Researcher: The target is a PBS lyase HEAT-like repeat protein from Methanomicrobiales.

Target sequence: MPETHYKRLVSCDKAEKCSVALDLAKIGKPAYQYIVQSLADENEWVRMFMAEALGNIGDAQALPNLLPLLKDEDQMVRFMAAESLGNLGSKDAIPYLEEVCREDNCFVRVSAEEAIEKILK

Starting minibinder: PSEAEIVAIVRQFAEALVDIARRLKKKGKTPEDREAAIDVLRDVLEKFLDFVKDDNSPPVLAIKQWVKDELQKLIDELEELLAQ

A model of the two together, with the target as the first chain:
């Protein structure tokens, strides 16, 4: 049950938190609310996995939740947010992804470039 | 949680990280992209080892070594491409 997994996430140690986040990602759309809530986790691994999960779900309603992650302090979170925005396919993300292409490091920039290409196809 | 449960958790996390690392290695086409990917793979490995640094049980040490080996393979492949 998604609610049970979420409660373990907030009460577990770091390794257990990552395992629970991965379980939420496997559940997918039924866990949507808990995945979105976990985007604010202090643990960058949790934030990264939850950003990926939203991209895999592919629901455009996640757009406002993923956009702020393009400015996350952790480059893997920014990378994953860009990849997931590409998977959502919303053209509304393009100006934000273009900013990443201009301002972020080469690693994150490649993800944003691929995301723009995917959205425009 | 039991020792077996802790090992299962670490394995699940390690497998997910290696899968992401393989996806990361496939991105980018320029030498600059490949150099950046190498730096990130090294950073990811260091962060993973730090994350599990307090568990030195034999099965967790085996998982740590497996992650090291898999990420090093990806780094080696990128370095070969840079040498071309």
């Amino acid at each position: 049950m998604p609610e049970t997994h979420y409660k373990r996430l907030v009460s577990c140690d770091k390794a257990e938190k990552c395992s629970v986040a991965l379980d939420l990602a496997k559940i997918g759309k039924p866990a949507y609310q808990y995945i979105v809530q976990s985007l604010a986790d202090e643990n960058e691994w949790v934030r990264m996995f939850m950003a990926e999960a939203l991209g895999n779900i592919g629901d455009a309603q996640a757009l406002p939740n993923l956009l702020p992650l393009l400015k996350d302090e952790d480059q893997m979170v920014r990378f994953m947010a860009a990849e997931s925005l590409g998977n959502l396919g919303s053209k509304d993300a393009i100006p934000y992804l273009e900013e990443v292409c201009r301002e972020d490091n080469c690693f994150v920039r490649v993800s944003a470039e691929e995301a723009i290409e995917k959205i425009l196809k | 949680p039991s020792e077996a449960e802790i090992v299962a958790i670490v394995r699940q996390f390690a497998e997910a990280l290696v899968d992401i690392a393989r996806r990361l290695k496939k991105k980018g086409k320029t030498p600059e992209d490949r150099e950046a990917a190498i730096d990130v793979l090294r950073d990811v490995l260091e962060k993973f080892l730090d994350f599990v640094k307090d568990d030195n049980s034999p099965p967790v040490l085996a998982i740590k070594q497996w992650v090291k080996d898999e990420l090093q393979k990806l780094i080696d492949e990128l370095e070969e491409l840079l040498a071309q």

Every structure and binding effect discussed here is a computed prediction, not a measurement.

What does I20->Y/E32->K do to the starting binder?

Modeller: It is predicted to weaken binding. In the binder's first helix, I20 lies against the target's M48, F49 and M80. Tyrosine trades F49 for F79, and binder L24 and F51 lose target M76 and W45, respectively. Position 32 only grazes target C106 either way, so the bulky ring is the likelier cause, though it isn't tested alone.

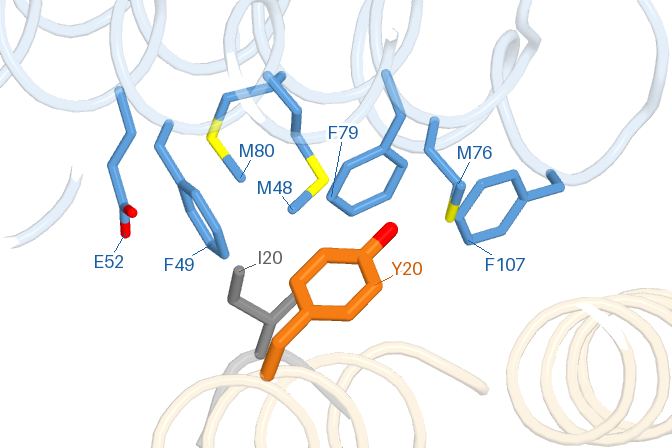
I20->Y, with the old side chain in gray, the new one in orange, and target residues including M48, F49, F79 and M80 in blue. These views use one predicted model apiece and draw its polar contacts as dashes; the description keeps to bonds found in a majority of the models.

Researcher: What about L17->V on the starting design?

Modeller: Predicted affinity is essentially unchanged. Both side chains reach from the first helix to the target's W45, so the smaller one seems sufficient. The starting design stays in place.

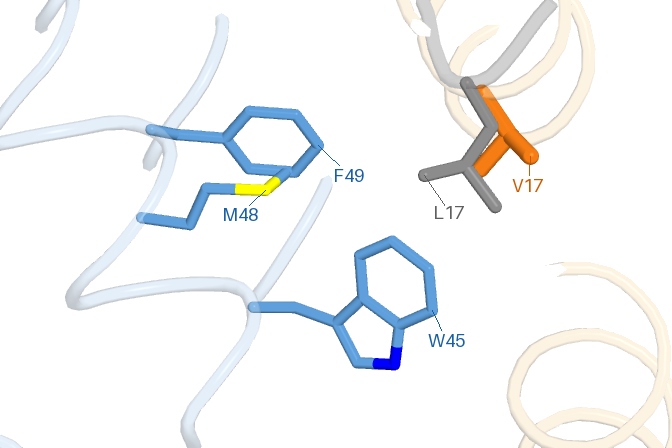
L17->V beside target W45, M48 and F49.

Researcher: And F51->V, in the second helix?

Modeller: That is expected to enhance affinity. Phenylalanine touches the target's K14, A15, C18 and W45, while valine keeps only K14 and A15. Losing contacts doesn't explain a gain, although the ring may have been crowded there. This variant becomes the best design so far.

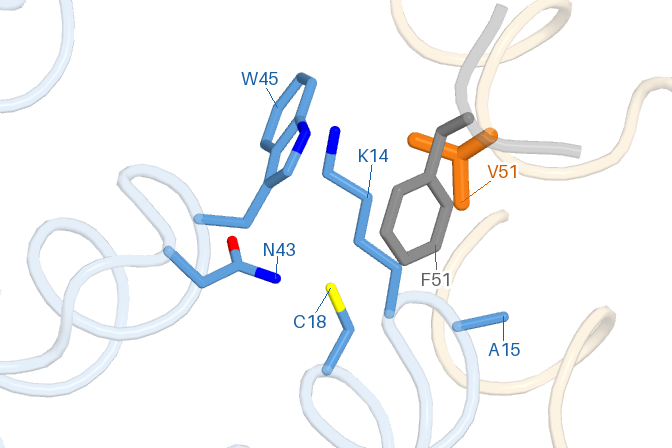
F51->V with target K14, A15, C18 and W45.

Researcher: With V51 carried forward, how does K27->Y/E32->Y fare?

Modeller: It is predicted to weaken binding greatly. Binder K27, in the first helix, forms salt bridges with the target's E83 and E114. Tyrosine keeps target F79, reaches V110 and hydrogen-bonds to E114, but has no positive charge for that acidic patch, which probably matters. Binder position 32 also loosens its contact with target C106.

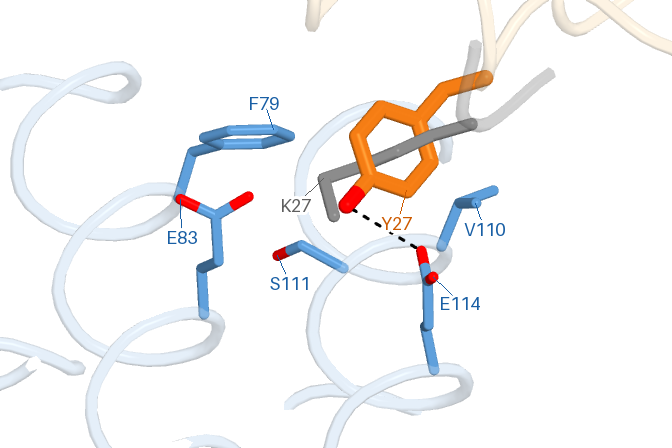
K27->Y among target F79, E83, V110 and E114.

Researcher: What happens with Q12->N/L24->Y/K27->I?

Modeller: These first-helix changes are expected to reduce affinity. Binder Q12 hydrogen-bonds to the target's S19 and D23, while the shorter asparagine only touches L22. Tyrosine at 24 exchanges target M76 for F79, and isoleucine at 27 gives up its salt bridges for nonpolar contact with target F107 and V110. The lost polar interactions are plausible causes, but can't be separated.

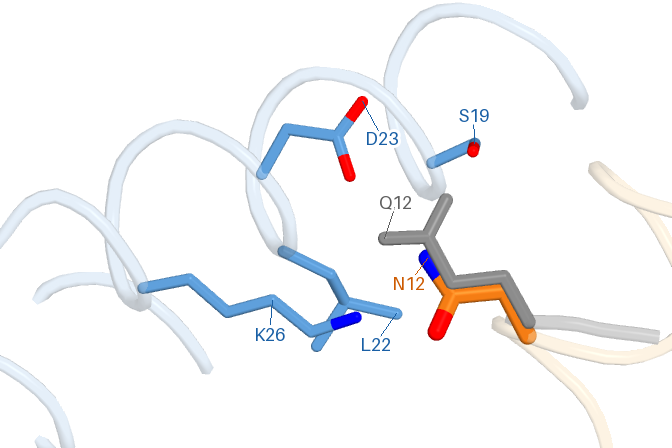
Q12->N near target S19, L22 and D23.

Researcher: How about I20->M/V40->W?

Modeller: Binding is predicted to weaken sharply. Methionine at 20 loses the target's F49. In the second helix, tryptophan at 40 keeps target F107 and extends to Q75 and M76, while binder L24 loses its own contact with M76. The large ring may be displacing a neighbor.

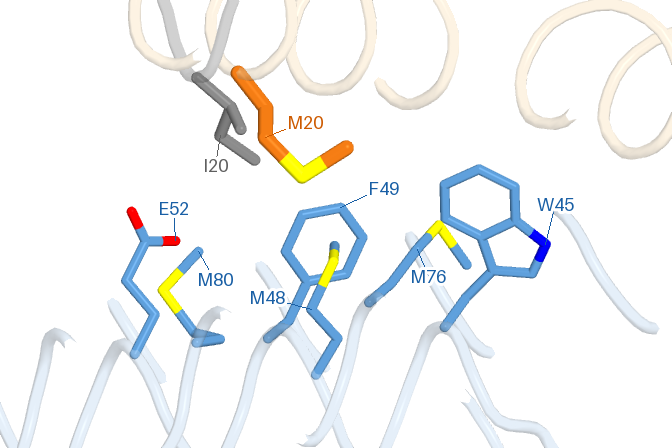
I20->M with target M48, F49 and M80.

Researcher: What does A16->G do alone?

Modeller: It is expected to reduce affinity. The alanine's methyl group rests against the target's L22 and F49, which glycine hardly reaches. Glycine also tends to destabilize helices, so both lost packing and a looser first helix could contribute.

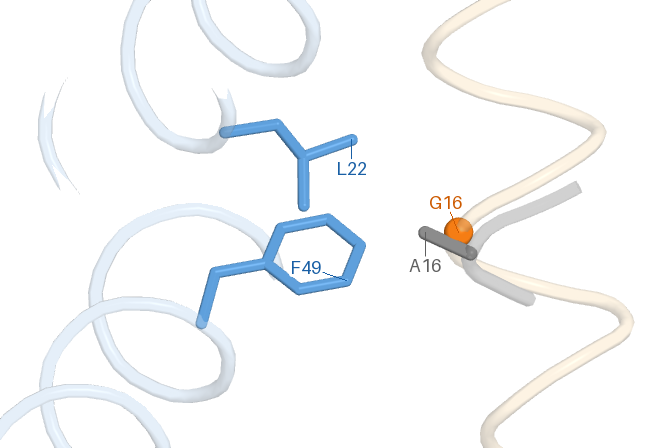
A16->G beside target L22 and F49.

Researcher: And I9->L/R23->K?

Modeller: The pair is predicted to weaken binding substantially. Binder I9 touches the target's A15, E16 and S19, but leucine keeps only S19. Binder Q12 also loses its packing against S19, and binder V51 loses target K14. Lysine at 23 preserves the salt bridges to target E52 and E83. The contacts point toward side-chain shape at 9, though a cost from replacing arginine can't be excluded.

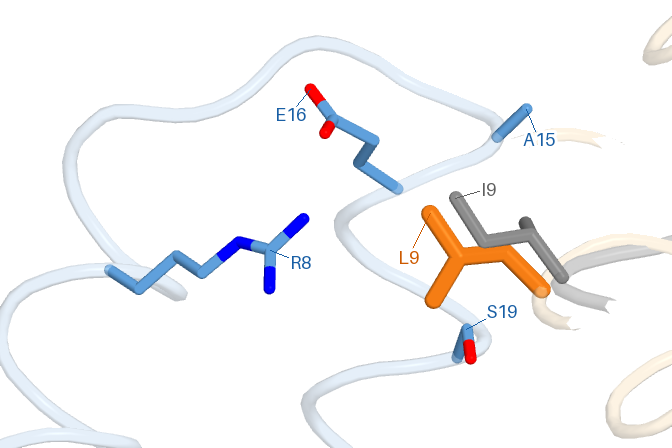
I9->L near target A15, E16 and S19.

Researcher: What is the result of F13->L/R23->E?

Modeller: It is expected to reduce affinity markedly. Binder F13 sits against the target's C18, W45 and F49, and leucine loses W45. Glutamate at 23 loses the bridges to target E52 and E83, which would presumably repel it, and binder K27 loses E83 too. A new bridge from binder E32 to target R109 apparently can't compensate.

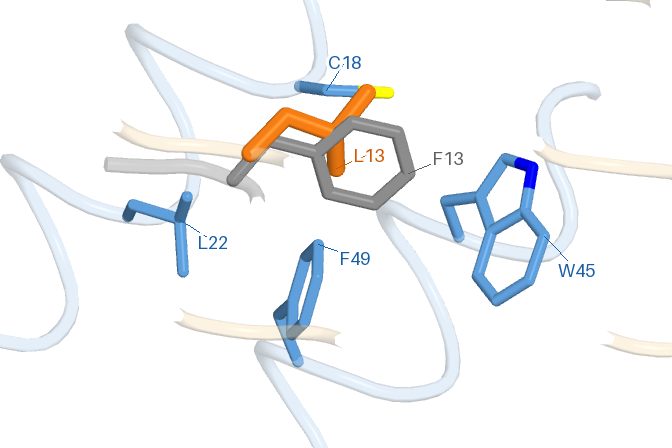
F13->L among target C18, W45 and F49.

Researcher: How does Q12->E/F13->D/E15->R compare?

Modeller: It is predicted to weaken binding severely. The binder can't be placed reliably on the target, so the new contacts are unknown. Beforehand, binder E15 has no stable contact, Q12 bonds to target S19 and D23, and F13 occupies a hydrophobic patch. An acid beside target D23 and another against W45 and F49 would both plausibly be costly.

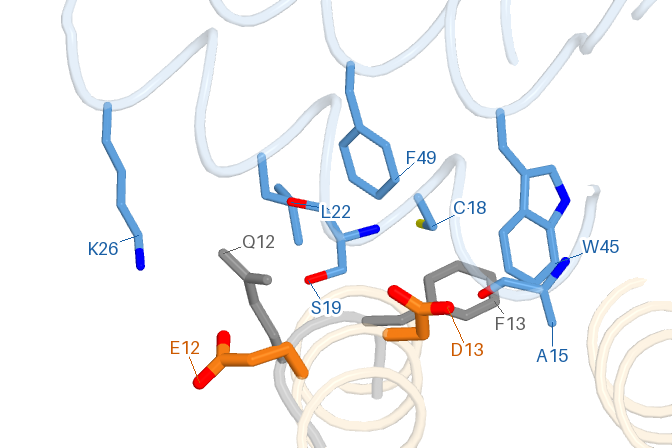
F13->D and Q12->E with target C18, S19, L22, W45 and F49.

Researcher: What about L24->N/D33->S?

Modeller: This variant is expected to reduce affinity by a wide margin. Binder L24 touches the target's M76 and F107, whereas polar asparagine keeps only F107. In the second helix, D33 bridges to target R109 and touches V110, but serine merely brushes C106 and V110. Either the lost hydrophobic cover or the lost charge pair could be responsible.

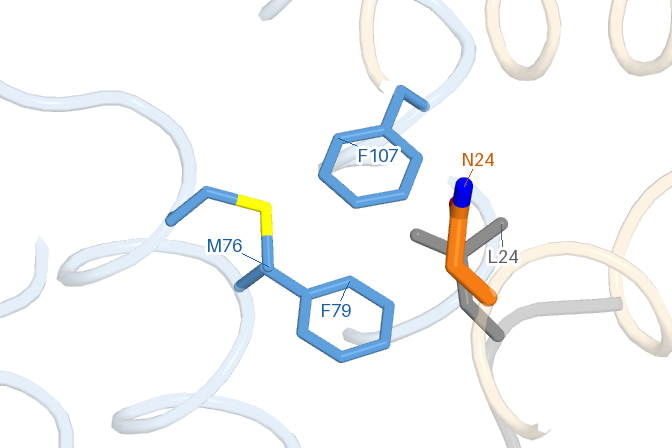
L24->N beside target M76, F79 and F107.

Researcher: And Q12->Y by itself?

Modeller: Binding is predicted to weaken greatly. Tyrosine still touches the target's S19 and L22 and bonds to D23, but the hydrogen bond to S19 is gone. Binder I9, A16 and I20 also lose target A15, F49 and M48, respectively, suggesting that the ring disturbs how the first helix sits.

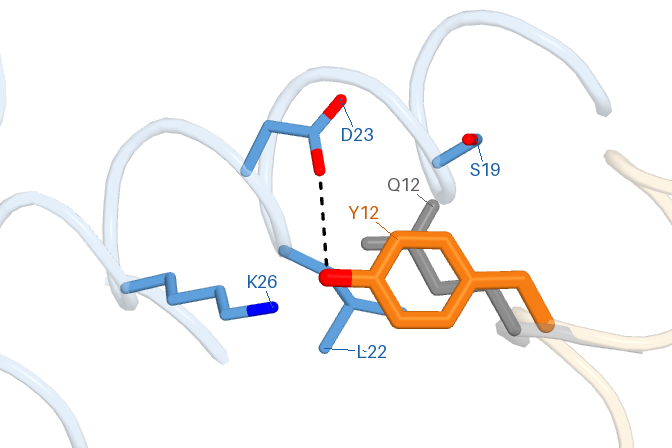
Q12->Y near target S19, L22, D23 and K26.

Researcher: What comes of I9->S/F48->K?

Modeller: It is expected to reduce affinity. Serine at 9 loses the target's A15 and E16 and scarcely reaches S19. In the second helix, F48 only skims target W45, while lysine lies against it, makes a backbone hydrogen bond with it, and bridges to target E44 and D74. Those gains seem outweighed by losses at 9 and elsewhere, including binder K47's contact with target W45.

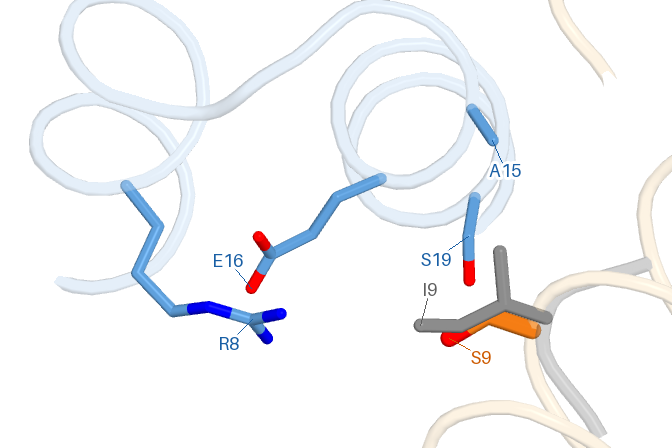
I9->S with target A15, E16 and S19.

Researcher: How does L24->I/D33->Q fare?

Modeller: It is predicted to strengthen binding. Isoleucine at 24 retains the hydrophobic contacts with target M76 and F107. Glutamine at 33 keeps target V110 and adds C106, while the salt bridge to target R109 passes to binder E32. Binder K27 also gains target V110. Closer packing with the charge pair preserved may explain the gain, though neither change is isolated. Both join V51 in the best design so far.

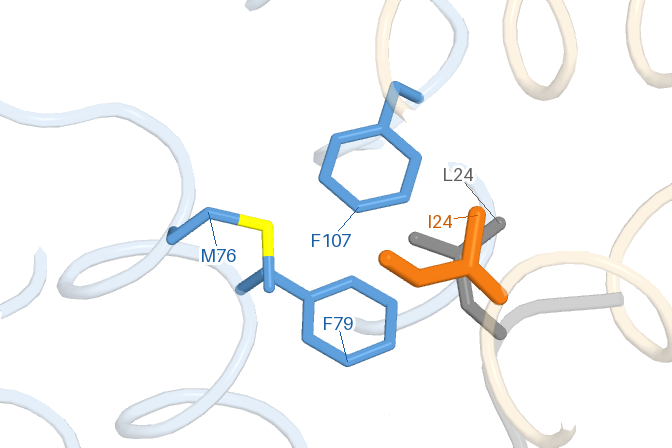
L24->I among target M76, F79 and F107.

Researcher: From there, what does Q12->M/I20->W/E32->D do?

Modeller: It is expected to reduce affinity considerably. Methionine at 12 lacks glutamine's hydrogen bonds to the target's S19 and D23. Tryptophan at 20 leaves target F49 for M76 and F107, and the shorter aspartate at 32 loses the bridge to target R109. Any of these could contribute.

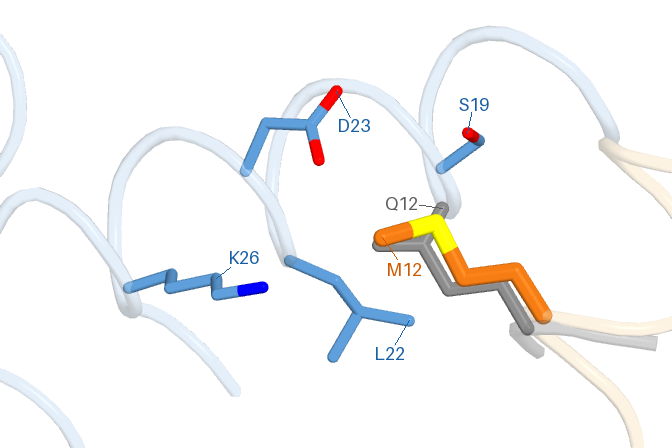
Q12->M beside target S19, L22 and D23.

Researcher: And V40->Y/V44->F?

Modeller: Together they are predicted to weaken binding sharply. These second-helix valines touch the target's F107 and M76, respectively. Tyrosine adds target Q75 and M76, and phenylalanine adds W45 and M48, while binder I24 loses M76. As with tryptophan at 40, the extra contacts may reflect crowding where small side chains already fit.

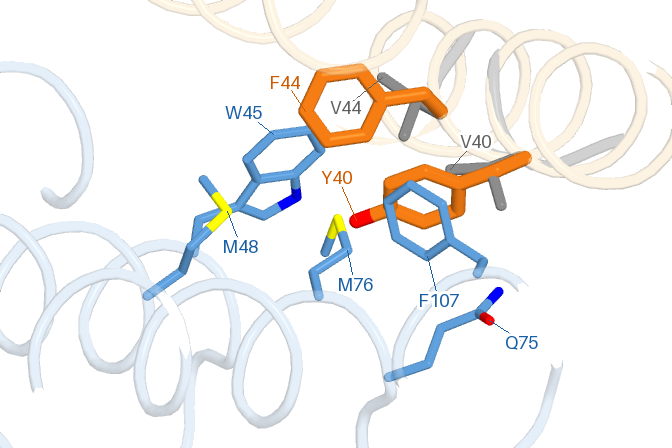
V40->Y and V44->F with target W45, M48, Q75, M76 and F107.

Researcher: What happens with L17->V/D43->E/D55->H?

Modeller: This combination is expected to enhance affinity. Valine at 17 keeps target W45 and was neutral alone earlier. Aspartate at 43 hardly reaches the target's Q75, but the longer glutamate hydrogen-bonds to it, despite nearing the like-charged D74. Loop position 55 goes from no stable contact to grazing target D13 and A15. Binder K47 and D50 gain salt bridges to target E44 and K14, respectively, although binder I24 loses target M76. The added polar interactions may account for the gain, and all three changes enter the best design so far.

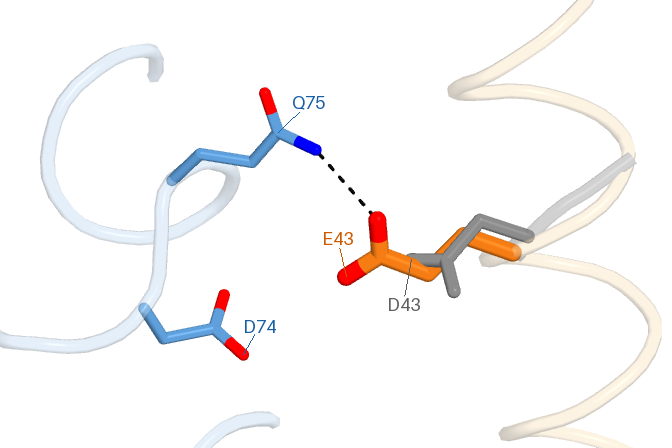
D43->E near target D74 and Q75.

Researcher: How does A36->T/E43->R compare with that design?

Modeller: It is predicted to weaken binding. Threonine at 36 touches the target's C106 and F107, as alanine does. Arginine at 43 removes the like-charge pairing with target D74, but loses the Q75 hydrogen bond and finds no lasting partner. That loss may matter, as may threonine's poorer fit in a helix.

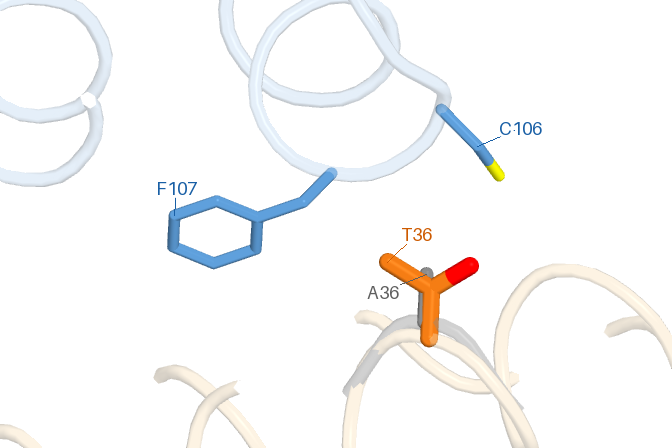
A36->T beside target C106 and F107.

Researcher: What about I9->D/K47->F?

Modeller: These changes are expected to reduce affinity. Aspartate at 9 hydrogen-bonds to the target's S19, but loses A15 and puts a negative charge beside E16. Phenylalanine at 47 keeps target W45 but forfeits the bridges to target E44 and D74. Poorer charge matching probably outweighs the gains, which include a bond from binder Q12 to target K26.

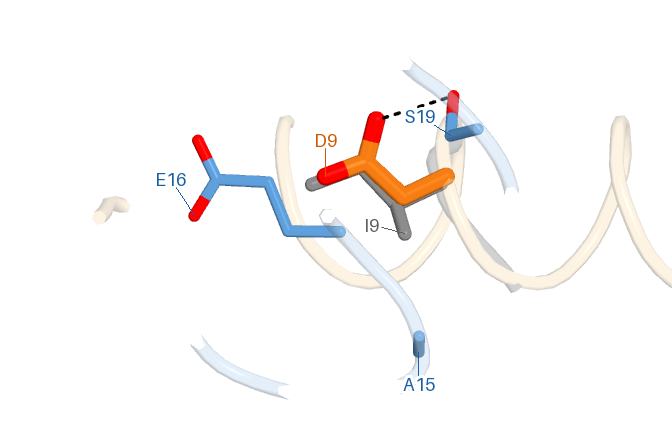
I9->D with target A15, E16 and S19.

Researcher: Which design is best overall?

Modeller: The one carrying L17->V/L24->I/D33->Q/D43->E/F51->V/D55->H, which is predicted to bind far more strongly than the start, with a confidently modelled interface.

Its sequence: PSEAEIVAIVRQFAEAVVDIARRIKKKGKTPEQREAAIDVLREVLEKFLDVVKDHNSPPVLAIKQWVKDELQKLIDELEELLAQ

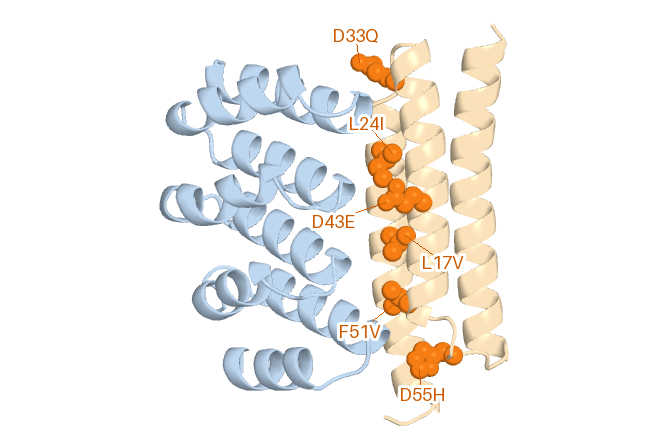
The whole final complex, with the target in pale blue, the binder in pale orange and the side chains that differ from the start as orange spheres.

Researcher: So what does this target want from a binder?

Modeller: The predictions favor a first helix with closely fitted hydrophobic side chains. Binder I9 meets target A15, E16 and S19, aromatic F13 meets target C18, W45 and F49, and small A16 meets target L22 and F49. Branched aliphatic residues at binder positions 17, 20 and 24 cover target W45, M48, F49 and F107. Alongside them, the predictions favor glutamine at 12 for target S19 and D23, and positive R23 and K27 for target E52, E83 and E114.

On the second helix, they favor compact side chains at 36, 40, 44 and 51, bordered by polar ones. Binder E32 pairs with target R109, Q33 with target C106 and V110, E43 with target Q75, K47 with target E44 and D74, and D50 with target K14.

They disfavor large rings at binder positions 12, 20, 40 and 44, glycine at 16, small polar or acidic residues at 9, 13 and 24, and loss of positive charge at 23, 27 or 47. Most of these preferences are inferred from combined changes. The most direct evidence favors glutamine over tyrosine at 12, alanine over glycine at 16, and valine over phenylalanine at 51.